Reshaping a nanobody against a Deinococcus PDZ domain

The surface this nanobody covers on its target, a PDZ domain-containing protein from Deinococcus, is made up of short strands, the loops around them and nearby helices. It mixes aromatic and aliphatic side chains with several arginines and histidines.

The target sequence is MNHRGQLRLLRRHQPGHQGLGTTGAWLEPLRDGRGVRCRMAHKGSPAEQAGLRGGDEIVAIDGADVRDTLFHELRLGAAPGVSSTYRVRRASRELDLTVTRVARPG

The starting binder is EVQLVESGGGVVQPGGSLRLSCAASGSIDSINVMAWYRQAPGKQRELVALIWDDGDSYSADSVKGRFTISRVNAKDTVYLQMNSLRPEDTALYYCYMLIPDGWGPVDYWGQGTLVTVSS

Backbone model:
Amino acid sequence: MNHRGQLRLLRRHQPGHQGLGTTGAWLEPLRDGRGVRCRMAHKGSPAEQAGLRGGDEIVAIDGADVRDTLFHELRLGAAPGVSSTYRVRRASRELDLTVTRVARPG
Amino acid sequence: EVQLVESGGGVVQPGGSLRLSCAASGSIDSINVMAWYRQAPGKQRELVALIWDDGDSYSADSVKGRFTISRVNAKDTVYLQMNSLRPEDTALYYCYMLIPDGWGPVDYWGQGTLVTVSS
Repeated sequence: MNHRGQLRLLRRHQPGHQGLGTTGAWLEPLRDGRGVRCRMAHKGSPAEQAGLRGGDEIVAIDGADVRDTLFHELRLGAAPGVSSTYRVRRASRELDLTVTRVARPG
Repeated sequence: EVQLVESGGGVVQPGGSLRLSCAASGSIDSINVMAWYRQAPGKQRELVALIWDDGDSYSADSVKGRFTISRVNAKDTVYLQMNSLRPEDTALYYCYMLIPDGWGPVDYWGQGTLVTVSS
């Protein structure tokens, strides 16, 4: 069980999607597996309504720099109704966008 | 539910080769990112290689020139060709996929496949 117990612990720290809210942002790692880029914001989603756009790099989440963190180590989920503030780099400007999660459909 | 199934691990001598594969089960429209991670005993899990849906790829410096990641989108499958294996490559290798589900991508992990490099 040591090997599989370690795997089960890792799965417990990467929860499933039940009970988690969504911003509707399609987030993905940058080239080296670190950092966060928004690939797109789902139409009608909280992310889109807050102004997040495809191509945006998220450089900080709730004041914490994320640029050098492996994507899989980030805790991007939270319950519906919980907000996060994304500091976004878009071309030569930075924006702070606050996005409130909603319940996932389905 | 999507499940990732790894295969190809085993015991090899230094200088040997192995090819890992991992396939996603289920009906999947697209997969943004496929990757291999590894974790040696007593160490943190580390990224080995990553490949995007457009074929662009990244490999960690410790494996560049020896390991090659590739994917076949029609099969929802990622591969890791491991050449010139060294004892320090001994680890549990994990398949990772970032798969869209309509409200944004979800990360999935395989159970791991063990690679042991010893004489």

Residues are numbered sequentially along each chain, not by an antibody scheme. Every structure and outcome here is a computed prediction, and none has been checked by experiment.

At the outset, the binder's CDR2 lies along target residues E28 to D32 and reaches R39, while CDR3 extends across W26 toward T22 and R104. The binder's framework meets target L70 and H72. Each variant is made from, and compared with, the current lead, which is initially the starting binder.

The mutation G102N, in CDR3, is predicted to be neutral for binding. The glycine only grazes target W26 and H42, whereas the asparagine hydrogen bonds through its backbone to target R104 and through its side chain to the backbone of target P105. Binder V33 loses its contact with target P29, which may offset these bonds. The lead is unchanged.

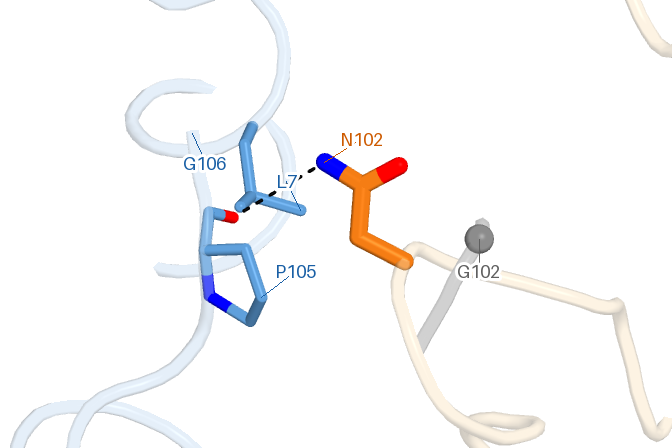
G102N near target P105 and G106, with the old binder laid onto the new pose; old side chains are gray, new ones orange and target residues blue. Dashes in these pictures mark polar contacts in a single prediction; the discussion ignores those that don't recur across predictions.

S57F, in CDR2, leaves predicted affinity about as it is. Serine and phenylalanine both make only glancing contact with target R31, so the added ring seems to find nothing to pack against. The serine stays.

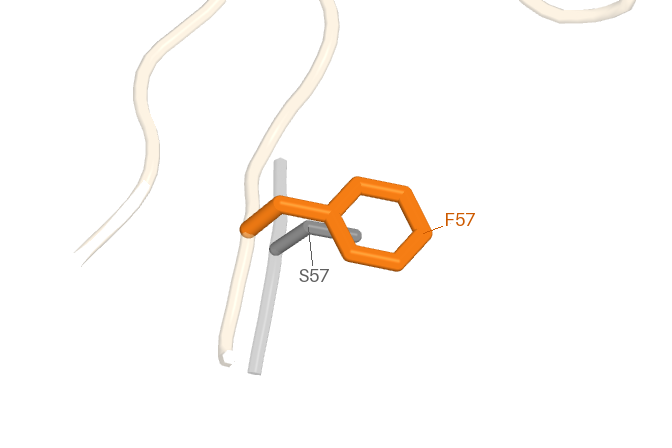
S57F, with no target residue close enough to be drawn.

For D53G, L98E and W103Y together, the prediction is greatly reduced binding. In the lead, D53 forms a salt bridge with target R39, L98 rests on target E28 and F71, and W103 lies against a patch around target T22 and P105. The variant has no reliable pose and is dropped. Removing a charge pair and placing a carboxylate near E28 are both plausible costs, but the three mutations cannot be separated.

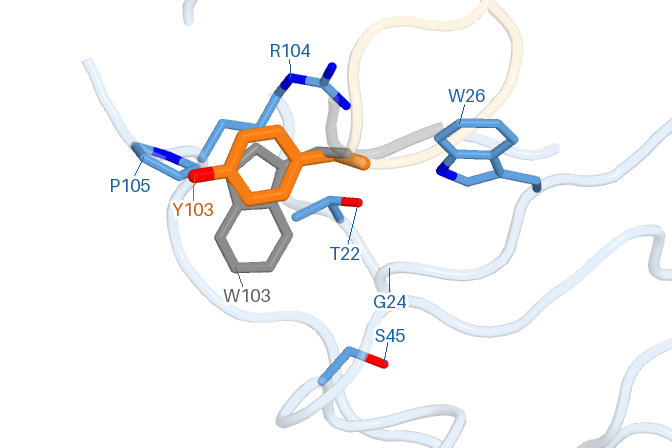
W103Y near target T22, W26 and P105, with the variant laid onto the earlier design's pose.

What N32G does to modelled binding is strengthen it. This CDR1 asparagine brushes target E28 and R39, and the glycine brushes W26 and R39. The binder shifts, bringing its Y96 onto target H72, while L98 leaves target E28 and W103 loses a backbone hydrogen bond to target T22. The gain may come from this repositioning, since the glycine itself touches so little. This variant becomes the current lead.

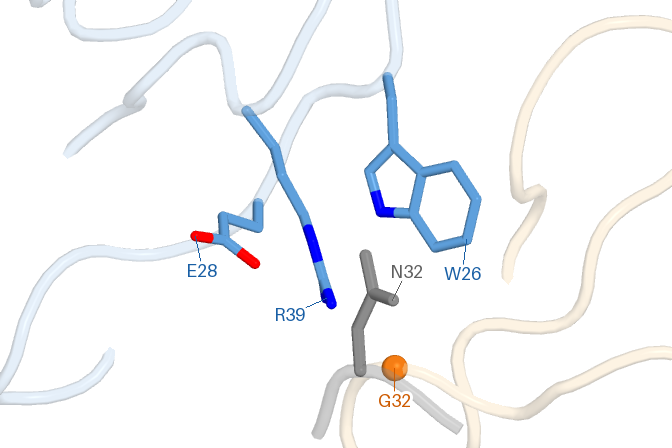
N32G beside target W26, E28 and R39.

Following V33W, predicted affinity decreases sharply. The CDR1 valine sits against target P29, and the tryptophan reaches F71 as well. The pose changes, however, and although binder W103 gains contacts, L98 loses target F71 and Y96 loses target H72. The large ring probably crowds out neighbors that already serve this patch. Valine is retained.

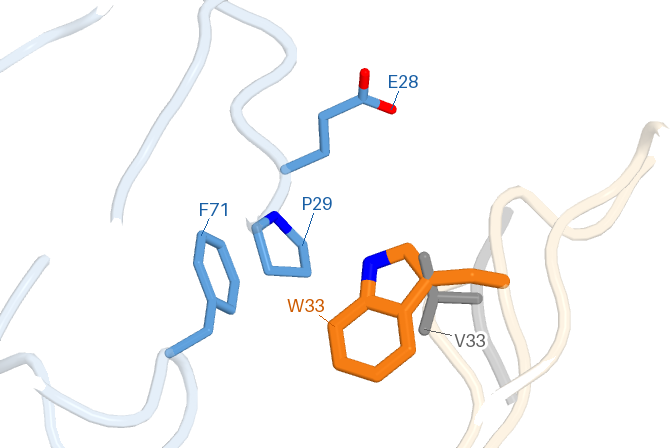
V33W beside target E28, P29 and F71.

V106L, in CDR3, is predicted to be favorable for binding. Valine contacts target H17, while the longer leucine spans H13, H17 and R104. As the pose adjusts, binder L98 regains target E28 and W103 meets target G44. The extra reach apparently lets an aliphatic group fill the space between the histidine rings and the arginine. The lead now carries both N32G and V106L.

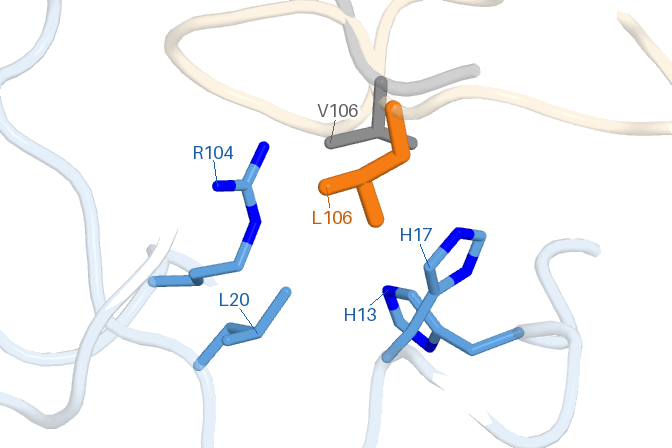
V106L among target H13, H17, L20 and R104.

The combination of G26A, D53E and L106I greatly weakens predicted affinity. Binder position 26 has no lasting target contact either way, and E53 keeps the salt bridge with target R39. Isoleucine retains only target R104 from leucine's partners. In the shifted pose, binder D107 and Y108 lose target H17, and Y96 loses target H72. Branching near the backbone may suit position 106 poorly, as the comparison with valine also suggests, but this variant does not isolate that effect. It is discarded.

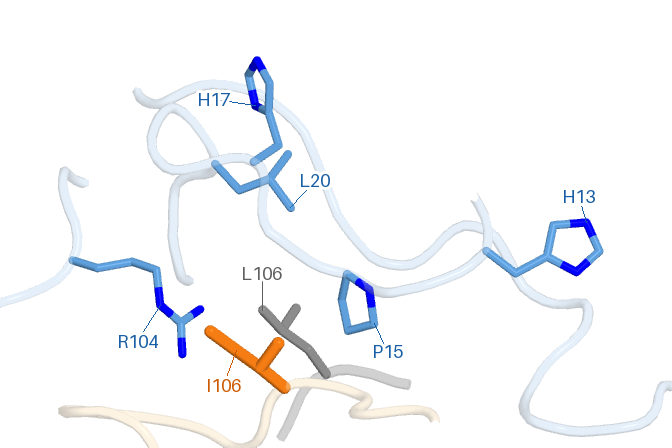
L106I near target H13, H17 and R104.

For G32T, the model finds little change in binding. Threonine packs against target W26 and R39, which glycine only skims, while binder W103 loses target G44. The earlier gain at this position therefore seems not to require glycine, as another small residue does about as well. The lead keeps G32.

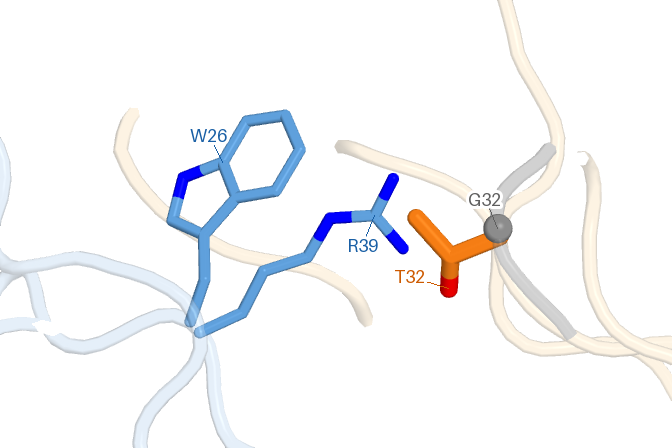
G32T beside target W26 and R39.

What D29S does to predicted binding is leave it much as it is. Neither residue at this CDR1 position holds a steady contact with the target, so the lost charge probably has no partner to miss. The mutation is not adopted.

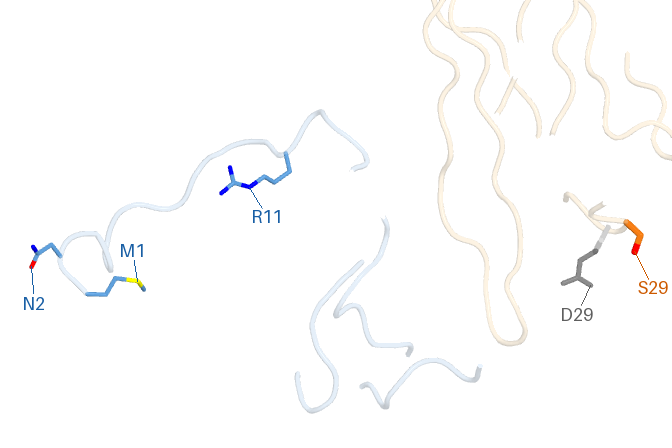
D29S with target M1, N2 and R11.

With D53N, computed affinity decreases. Asparagine has nearly the shape of aspartate and still touches target R39, but it cannot form the salt bridge. Binder D56 also loses its salt bridge with target R31, while W52 gains a hydrogen bond to the backbone of target P29. The result suggests that the negative charge at position 53 matters, and aspartate stays.

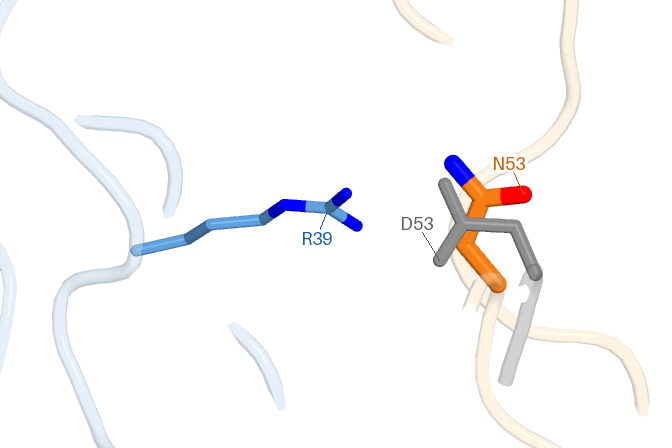
D53N beside target R39.

P105D, in the binder's CDR3, is predicted to be neutral for binding. Aspartate keeps proline's contact with target W26 and adds a hydrogen bond to the backbone of target L27. Binder G104 loses its backbone bond to target R104, so one bond may simply replace another. The lead is unchanged.

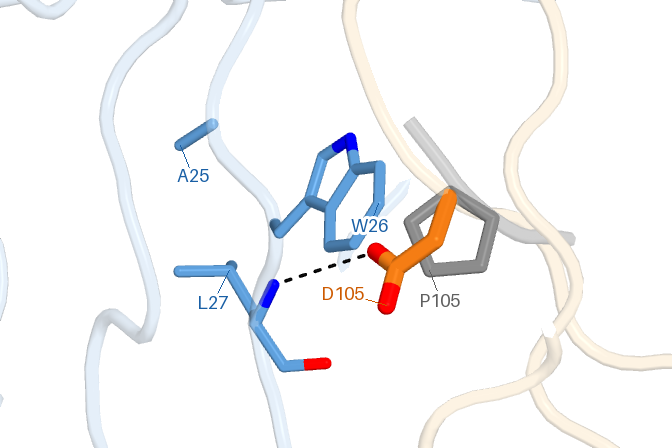
Binder P105D beside target A25, W26 and L27.

Together, I28T, W52N and Y108T severely weaken predicted affinity. In the lead, I28 has no persistent target contact, W52 lies on target L30 and R31, and Y108 contacts target Q14 and H17 while hydrogen bonding to the backbone of R12. The variant cannot be placed with confidence and is set aside. Losing two aromatic surfaces is a likely cause, though their shares are unknown.

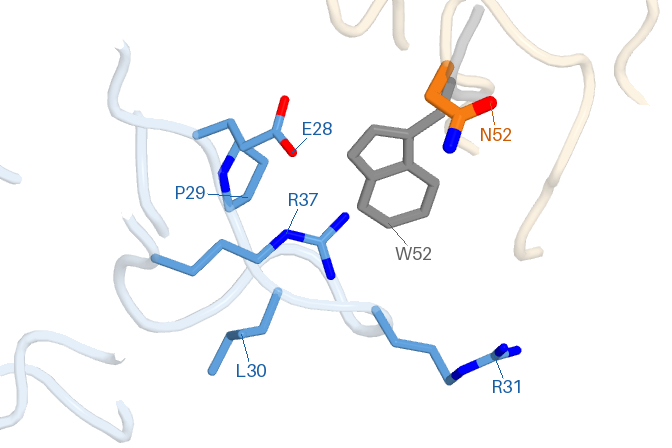
W52N near target P29, L30 and R31, with the variant laid onto the earlier design's pose.

For D56L, the prediction is essentially unchanged binding. The CDR2 aspartate forms a salt bridge with target R31, whereas leucine makes no steady contact. This charge pair appears dispensable, perhaps because water competes for it. That also points to R39 as the more important loss in D53N, which breaks both bridges. The lead keeps D56.

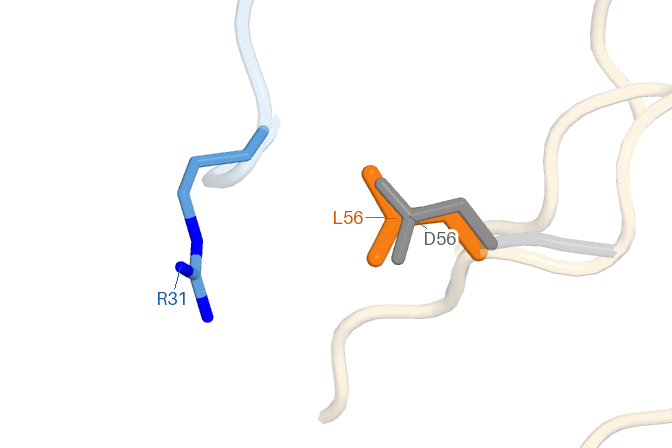
D56L near target R31.

What D29E, G102F and Y108F jointly do to modelled binding is weaken it greatly. Position 29 stays clear of the target. F102 settles against target H42, which glycine hardly touches, and forms a backbone hydrogen bond to target T22. In the altered pose, binder W103 trades target G24, H42 and G44 for R104. F108, lacking tyrosine's hydroxyl, loses the bond to target R12 and also leaves H17, keeping only Q14. Either CDR3 mutation could be responsible, and the variant is dropped.

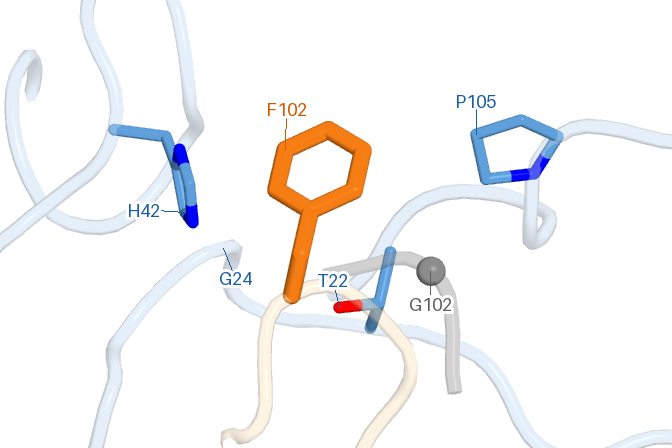
G102F near target T22, G24 and H42, with the old binder laid onto the new pose.

After W52Y, L98F and P100F, predicted affinity falls steeply. The original residues contact target L30 and R31, E28 and F71, and W26, respectively. No dependable pose emerges, so contacts cannot explain the result, although two new rings in CDR3 could crowd the interface. None of these mutations is kept.

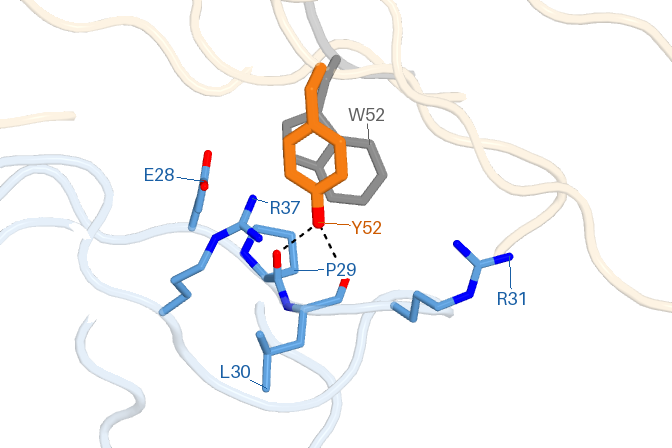
W52Y near target P29, L30 and R31.

D101V, in CDR3, is predicted to be about neutral for binding. Valine gives up aspartate's hydrogen bond to target H13 and its salt bridge with target R104, but retains the backbone bond to R104. The pose shifts, and binder W103 recovers its backbone bond to target T22. Main-chain contacts may count for more here than the charge. The lead remains as it is.

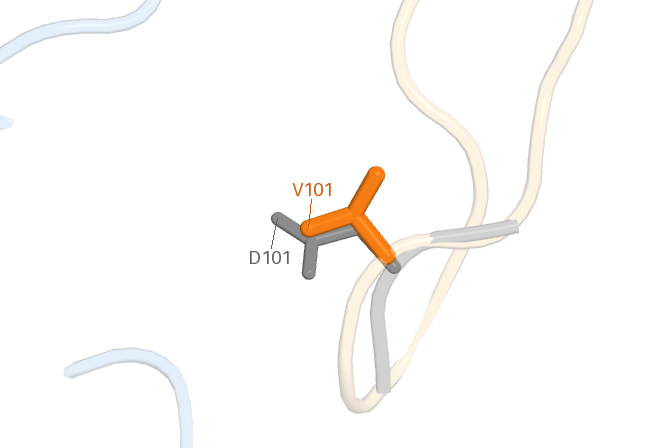
D101V, with the old binder laid onto the new pose and no target residue close enough to be drawn.

Y96L weakens predicted affinity. Both residues contact target H72, but leucine lacks a flat ring to lay against the histidine, which may explain the decline. Elsewhere, binder L98 loses target E28 and Y58 loses target R31, and new contacts around target R31 and G33 evidently do not compensate. Tyrosine is retained.

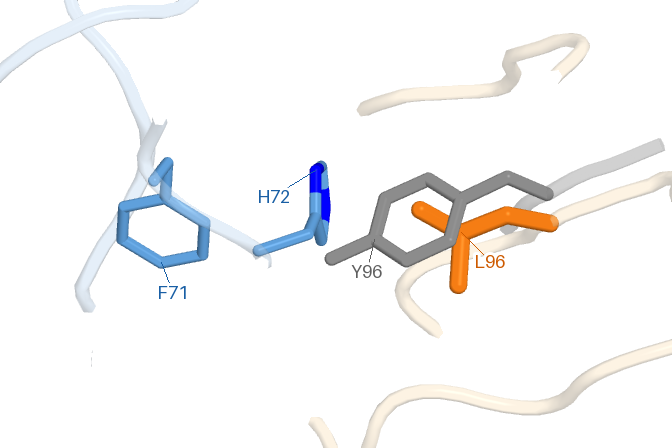
Y96L beside target F71 and H72.

For P100D, W103Y and P105T together, the prediction is enhanced binding. D100 keeps proline's contact with target W26 and adds packing and a hydrogen bond with target H42. Y103 covers much less than tryptophan, touching target P105 and making a backbone bond to T22. T105 exchanges proline's contact with target W26 for a backbone-to-backbone hydrogen bond with A25 and a bond to the backbone of L27. Unlike proline, threonine has a backbone NH to offer a strand edge. The pose shifts, moving binder L98 from target E28 to P29. The new polar bonds may outweigh the lost packing, but no single mutation can take the credit, and P105D alone is neutral. This variant becomes the lead.

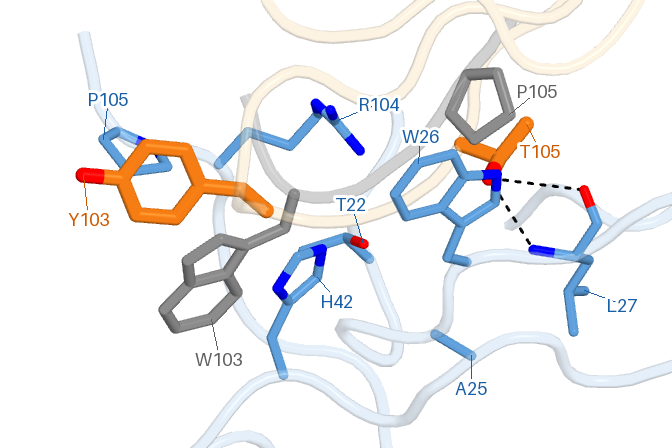
Binder W103Y and P105T near target T22, A25, L27 and P105.

The best design overall thus carries N32G, P100D, W103Y, P105T and V106L. It is predicted to bind far better than the starting nanobody, and its interface is modelled with confidence.

Its sequence is EVQLVESGGGVVQPGGSLRLSCAASGSIDSIGVMAWYRQAPGKQRELVALIWDDGDSYSADSVKGRFTISRVNAKDTVYLQMNSLRPEDTALYYCYMLIDDGYGTLDYWGQGTLVTVSS

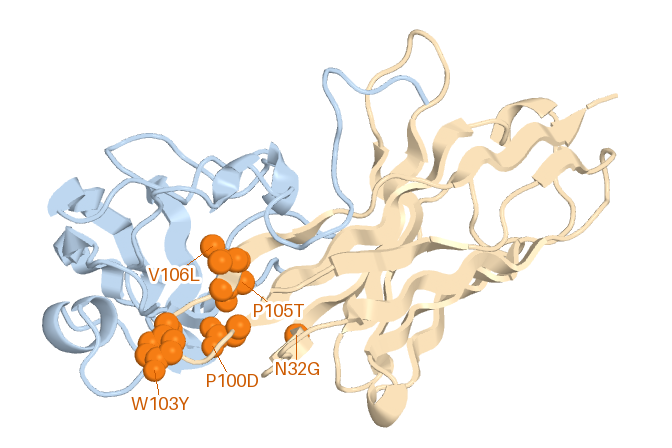
The final complex, with the target pale blue, the binder pale orange and side chains that differ from the start shown as orange spheres.

Against this target, the predictions favor a negative charge at binder position 53 facing target R39, tyrosine at 96 against target H72, and leucine at 106 against target H17 and R104. They favor compact side chains in CDR1, with glycine or threonine at 32 and valine at 33. In CDR3 they favor D100, Y103 and T105 as a set, hydrogen bonding to target H42, T22 and the strand edge from A25 to L27. Binder W52, L98 and Y108 also appear worth preserving, though they are only ever changed alongside other residues.

The models tolerate the substitutions tried singly at binder positions 29, 56, 57, 101 and 102, so not every salt bridge needs protecting. They argue against neutralizing D53, replacing the ring at 96 with leucine, and forcing a bulky side chain from position 33 toward target P29 and F71, where a new contact comes at the expense of existing ones.